The target is a PadR family transcriptional regulator from Actinomycetes.

Target sequence: MQEPTFLILTALAAEPAHGYGVIRAVETLSNGDVVLRPGTLYGALDRLAEQGLVEVDREEAIDGRLRRYYRLTDSGAAALAAQVARLRRNADAAEARLRRPAGGPALGPAQPGMA

Starting minibinder sequence: EKTYSKKEVKKILKKLAYKYIKDEKLADMYAFYFFDFIFGGEDYGDPDATVSSSKLNELLKDMKEYFIKRFGQ

Modelled complex:
């Protein structure tokens, strides 16, 4: 799963949102590192909908403007949760390799992160 | 650098959307979505807000690329 896709699903996990709202949420979640162009966002939403991970929640007329709100499906929530678990495993593995246990016994193979 | 008013931008975005999208309701929706990308923030309530030609051209390129991929032949 690509980082922009992960951030889009994370934004929709809190509540349904329209496209501009998703762009703003992604920017906030990434501390400004990911700023989606509108065309990129709508392309991603189209693919996620085709995969059954998001769906249209509702359409509203607000101040004479039609807005389409998207929401996370149950499959989308499951996919997001699976990605979270994978990211945590990978982060733990990387951290373990970057340092050695202080004062720990030597058991089995060489410790990760040892100089 | 030339700047564009809200009214000018709205016309330009609608013209582009109608070129690629036959459904008038859908075309208006996408034109409004891209308009809000430029003017939906701090400039929302400012009738005199403008956008530079370089910023507008970047948006138009992004919008056209998306429309061709989604709706084009």
């Amino acid at each position: 799963m690509q980082e922009p896709t992960f951030l889009i699903l994370t934004a929709l996990a809190a509540e349904p949102a329209h496209g501009y709202g998703v762009i703003r949420a992604v920017e906030t979640l990434s501390n400004g590192d990911v700023v989606l162009r509108p065309g990129t966002l709508y392309g991603a939403l189209d693919r996620l909908a085709e995969q059954g991970l998001v769906e249209v929640d509702r359409e509203e007329a607000i101040d004479g403007r039609l807005r389409r709100y998207y929401r996370l499906t149950d499959s989308g929530a499951a996919a997001l949760a699976a990605q979270v678990a994978r990211l945590r495993r990978n982060a733990d593995a990387a951290e373990a390799r970057l340092r050695r246990p202080a004062g720990g016994p030597a058991l089995g193979p060489a410790q990760p992160g040892m100089a | 650098e030339k700047t564009y008013s809200k009214k000018e931008v709205k016309k330009i975005l609608k013209k582009l959307a109608y070129k690629y999208i036959k459904d008038e309701k859908l075309a208006d929706m996408y034109a409004f979505y891209f308009f809000d990308f430029i003017f939906g923030g701090e400039d929302y309530g400012d009738p005199d807000a403008t956008v530079s030609s370089s910023k507008l051209n970047e948006l138009l390129k992004d919008m056209k690329e998306y429309f061709i991929k989604r709706f084009g032949q």

Every structure and outcome here is a computed prediction, not a measurement.

Q: In the starting design, our first reference, F37 on binder helix 2 rests against target I23 and P38. Is F37H expected to enhance or reduce affinity?

A: It is expected to do neither, so F37 stays. Histidine keeps both contacts, reaches target G19 and Y20, and hydrogen-bonds to Y42. Those gains may be offset by the cost of burying a more polar ring.

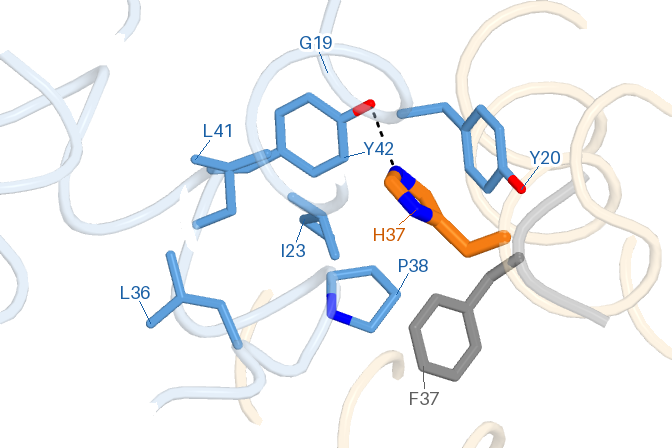
F37H near target I23, P38 and Y42, with the old side chain gray, the new one orange and target residues blue. Dashes in these pictures mark polar contacts in a single prediction; the text follows the consensus of the predictions, so the two can differ.

Q: D62, on binder helix 3, forms a salt bridge with target R37 and a hydrogen bond to the G39 backbone. How does binding shift, if at all, with D62S?

A: Predicted binding shifts sharply downward. No reliable pose emerges, but serine is short and neutral, so losing the charge pair is a plausible cause.

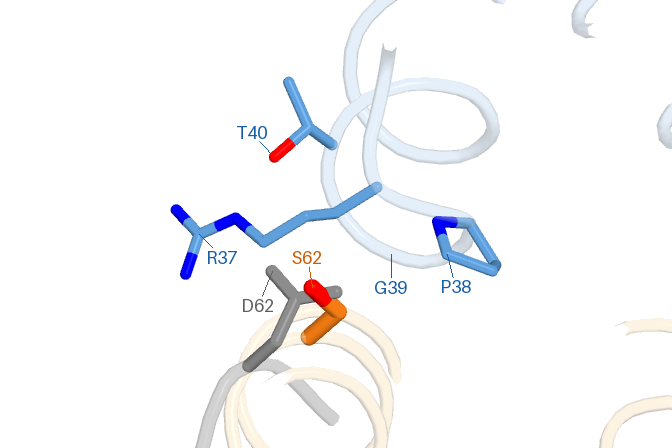
D62S beside target R37, P38, G39 and T40.

Q: Binder Y66, on helix 3, lies across target G39, Y42 and G43 and hydrogen-bonds to D46. Does Y66L improve complementarity?

A: No, modelled binding worsens, and the pose is uncertain. Glycines leave a flat stretch of helix that probably suits a broad ring, and leucine also lacks the hydroxyl.

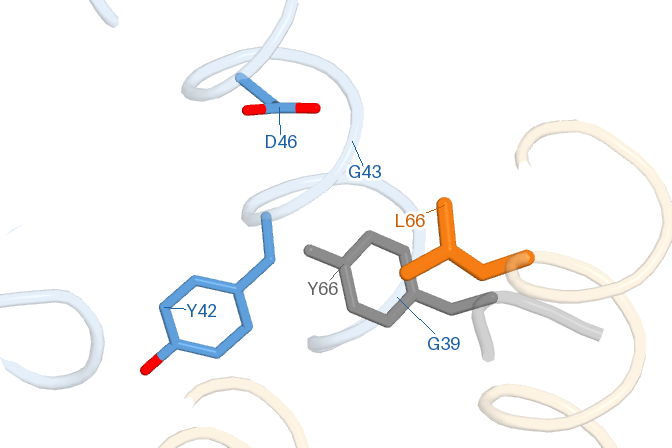
Y66L with target G39, Y42, G43 and D46.

Q: K25, on binder helix 2, pairs with target E59 and leans on L66. Is binding diminished in the K25W variant?

A: Yes, it is predicted to be greatly diminished. The variant cannot be placed with confidence; perhaps a bulky, neutral ring is a poor substitute for a positive charge near target E59.

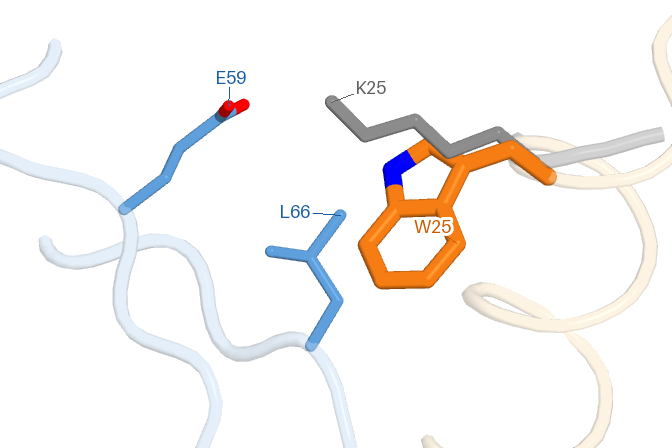
K25W laid onto the reference pose, by target E59 and L66.

Q: Binder M29, on helix 2, sits against target R68. True or false: M29E would boost affinity.

A: False; computed affinity stays about level, and M29 remains. Glutamate only grazes target R65 and R68, forming no salt bridge. New contacts from binder D36 to target R67 and binder Y44 to target I62 may compensate for the lost packing.

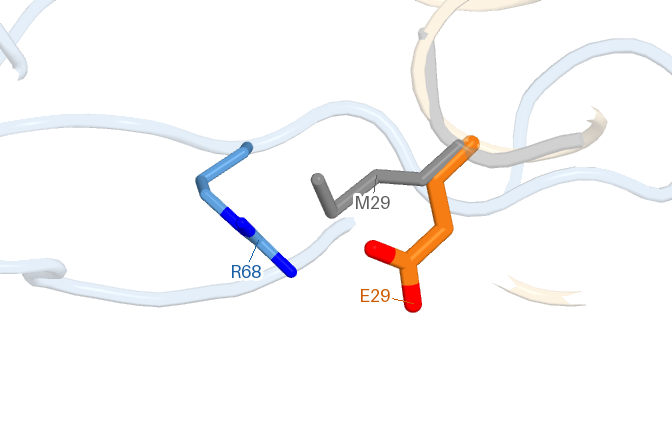
M29E near target R68, with the old binder laid onto the new pose.

Q: R70, on binder helix 3, makes a salt bridge with target D46. Could R70Y cost the binder some of its grip?

A: Yes, the predicted grip loosens. There is no trustworthy pose to inspect, but tyrosine cannot supply the positive charge that this aspartate seems to favor.

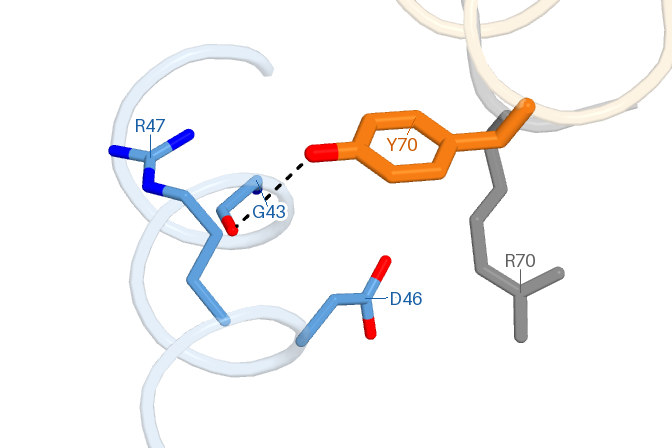
R70Y alongside target G43, D46 and R47.

Q: Binder Y33, on helix 2, contacts target Y42, R67 and R68 and hydrogen-bonds to the R68 backbone. Should we expect Y33Q to enhance affinity or reduce it?

A: We expect a large enhancement, and this variant becomes the reference. Glutamine lies against target Y42 and hydrogen-bonds to it, while binder Y66 gains packing against target D46. The ring may have crowded a site better suited to a slimmer polar side chain.

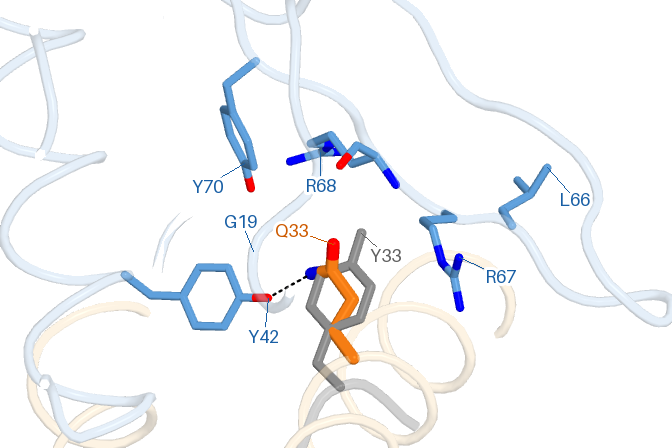
Y33Q among target Y42, R67 and R68.

Q: In this reference, binder K25 only brushes target L66. Can you tell me how binding shifts, if at all, with K25M?

A: It shifts far downward in the prediction, leaving no dependable pose. So faint a contact does not explain the drop, though both replacements tried here remove a positive charge.

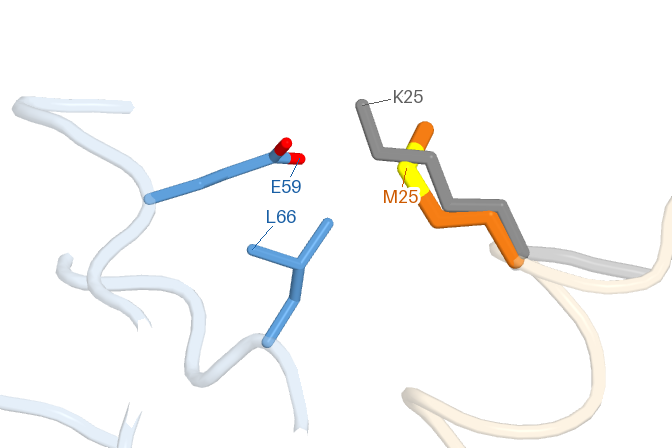
K25M overlaid on the reference pose, near target E59 and L66.

Q: Y30, on binder helix 2, makes only glancing contact with target Y42 and R68. Does Y30V give a more complementary interface?

A: No, predicted binding worsens. Valine has no lasting contact with the target. Binder Q33 rearranges its hydrogen bonds, and binder M29 and Y66 lose packing against target L66 and D46, respectively. A long side chain here may help position its neighbors.

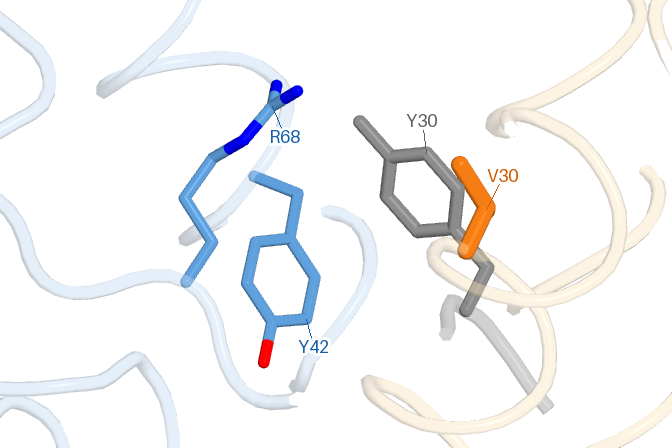
Y30V with target Y42 and R68.

Q: Binder D62 still pairs with target R37 and bonds to the G39 backbone. Is binding diminished with D62T?

A: Yes, modelled binding is much diminished. Threonine keeps the backbone bond and touches target P38, but gives up R37; the bond from the binder's G41 backbone to target Y20 also goes. Together with serine, this points to the negative charge as important.

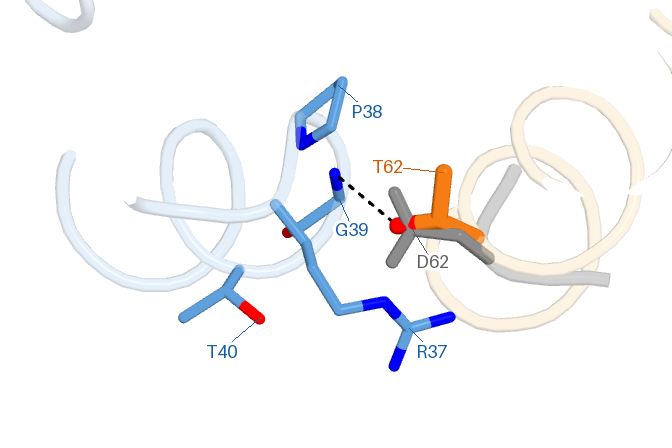
D62T next to target R37, P38 and G39.

Q: With Q33 in place, binder M29 touches both target L66 and R68. True or false: M29E would raise affinity in this setting.

A: False; predicted affinity goes down. Glutamate forms a salt bridge with target R68, but the methionine's packing disappears, as do hydrogen bonds from binder Q33 to target Y42 and binder G41 to target Y20. These losses apparently outweigh the gains, so a mutation tolerated in one background can hurt in another.

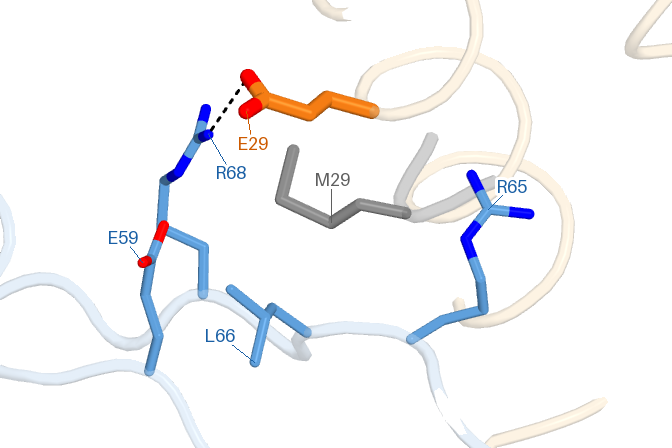
M29E amid target E59, R65, L66 and R68.

Q: Binder Y66 covers target G39, Y42, G43 and D46, hydrogen-bonding to the last. Could Y66F weaken the binder's grip?

A: Yes, the computed grip loosens. The ring still covers the first three residues but loses target D46. Since leucine also falls short, the hydroxyl's bond to that aspartate probably matters.

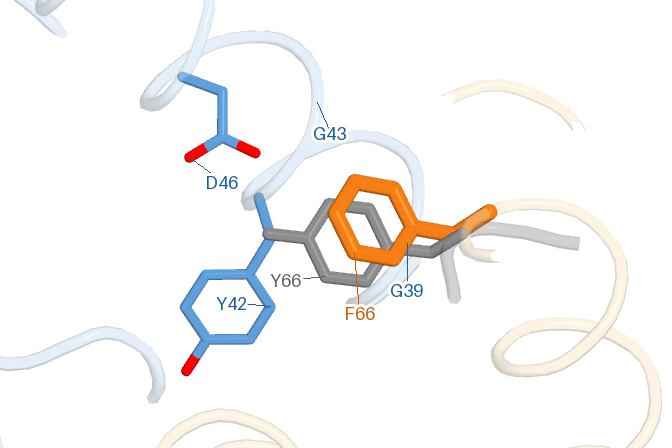
Y66F against target G39, Y42, G43 and D46.

Q: D36, on binder helix 2, touches target Y20 and forms a salt bridge with R67. Is D36E expected to be affinity-enhancing or affinity-reducing?

A: It is expected to be enhancing, and it joins Y33Q in the reference. Glutamate keeps the salt bridge and drops the contact with target Y20. No new contact explains the gain, though the extra methylene may let the charges meet with less strain.

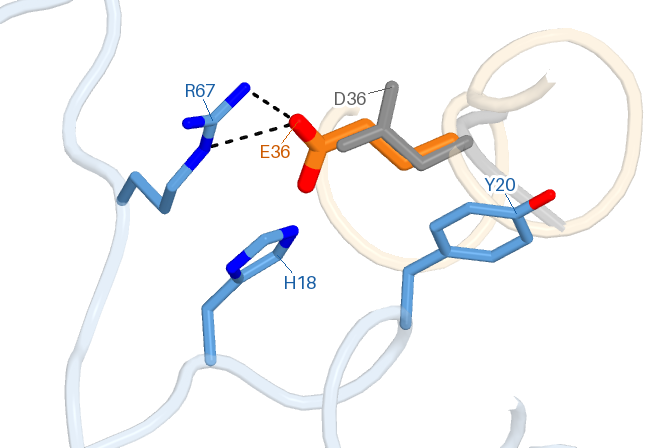
D36E near target H18, Y20 and R67.

Q: Binder Y30 now just skims target R68. Which way, if either, does binding shift with Y30R?

A: Predicted binding hardly shifts, so Y30 stays. Arginine forms a salt bridge with target D46 but also approaches the positive R68, and attraction and repulsion may cancel. Unlike valine, it may also be long enough to support its neighbors.

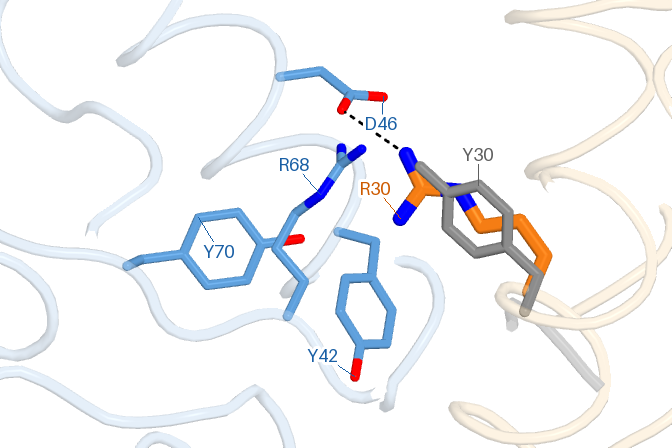
Y30R with target Y42, D46 and R68.

Q: Binder F37 still rests on target I23 and P38. Does F37I improve the fit at the interface?

A: Yes, modelled binding improves, and the mutation is carried into the reference. Isoleucine keeps both contacts and adds target G19 and Y20. Histidine reached these too, so being nonpolar may be isoleucine's advantage. Elsewhere, binder E58 pairs with target R37 and binder Y30 meets target Y42, while binder F34 loses target G39.

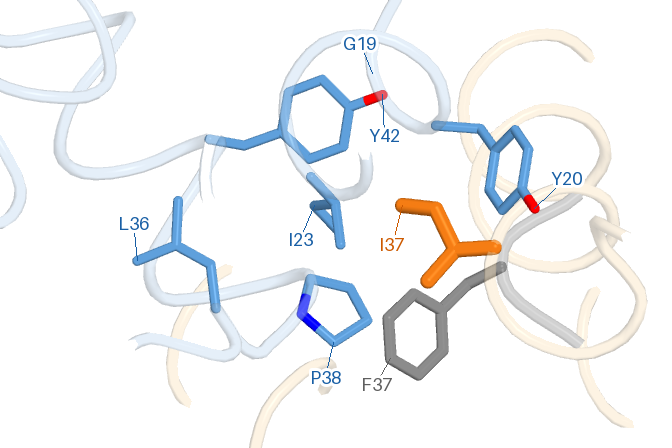
F37I among target G19, Y20, I23 and P38.

Q: E58, on binder helix 3, now lies against target R37 in a salt bridge. Does E58Q diminish binding?

A: No, predicted binding is essentially undiminished, and the reference stands. Glutamine makes no steady target contact, while packing on target L66 and R67 grows and a few other contacts lapse. This salt bridge seems dispensable, or its loss is made up elsewhere.

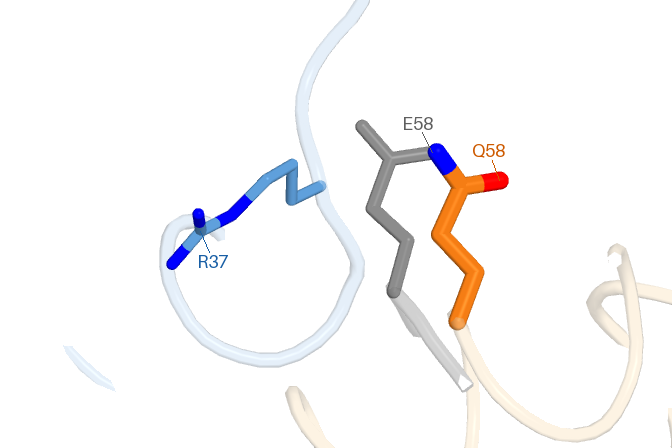
E58Q beside target R37.

Q: F32, on binder helix 2, presses against target I62 and R65. True or false: F32D would increase affinity.

A: False; computed affinity falls. Aspartate still touches target R65 and hydrogen-bonds to the L66 backbone, but it loses I62 and forms no salt bridge. This patch probably favors a broad nonpolar surface despite the nearby arginines.

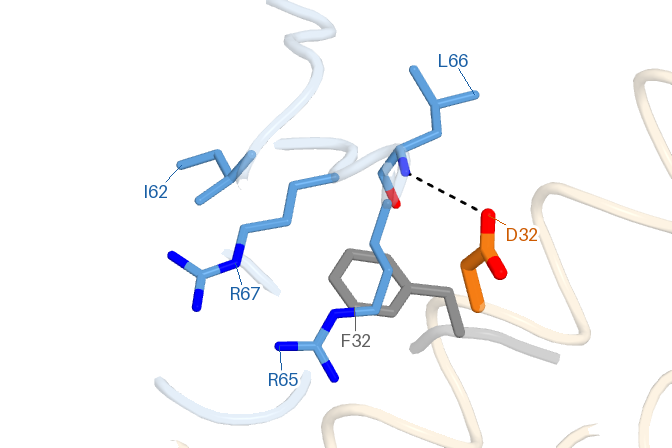
F32D by target I62, R65, L66 and R67.

Q: K10, on binder helix 1, sits near target R65, another positive charge. Could K10L cost the binder any grip?

A: No, the predicted grip stays about as before, and K10 is kept. Leucine removes the like-charge pairing and lies against target R65. The repulsion may have been mild, or small losses elsewhere, including binder Q33's bond to target Y42, may cancel the benefit.

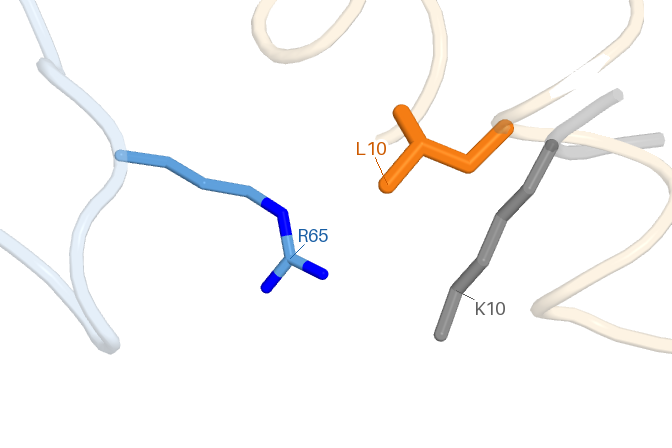
K10L next to target R65.

The best design overall is Y33Q+D36E+F37I, which has a confidently modelled interface and is predicted to bind far better than the start.

Final sequence: EKTYSKKEVKKILKKLAYKYIKDEKLADMYAFQFFEIIFGGEDYGDPDATVSSSKLNELLKDMKEYFIKRFGQ

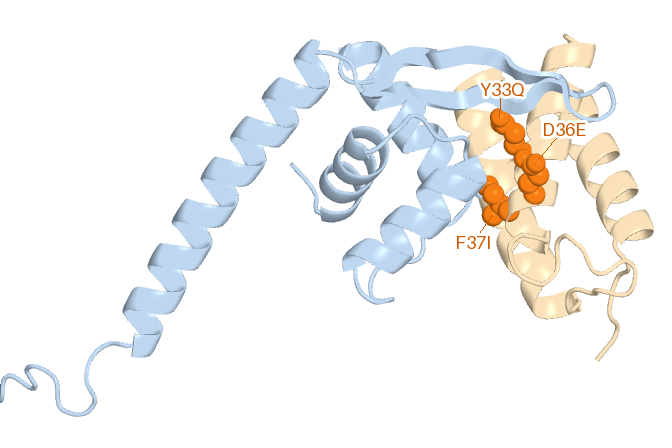
The whole final complex, with the target pale blue, the binder pale orange and the side chains of Y33Q+D36E+F37I as orange spheres.

The predictions favor an interface carried by binder helices 2 and 3. On helix 2, they favor a slim polar glutamine at 33 against target Y42, glutamate at 36 reaching target R67, and a branched nonpolar isoleucine at 37 among target G19, Y20, I23 and P38. Binder M29 and F32 supply nonpolar packing on the target's strands, and position 30 does better with tyrosine or arginine than with valine.

On helix 3, they favor aspartate at 62, which in the final model lies against target R37 and hydrogen-bonds to G39 and T40, while binder E58 holds the salt bridge. They also favor tyrosine at 66, with its ring over the target's glycines and its hydroxyl on D46, and arginine at 70 pairing with that same aspartate.

They argue against small neutral residues at binder position 62, removing the hydroxyl at 66, acids at 29 or 32, and trading the positive charge at 25 or 70 for a hydrophobic side chain. An added salt bridge or hydrogen bond does not by itself improve predicted binding, so weigh each against the contacts it displaces.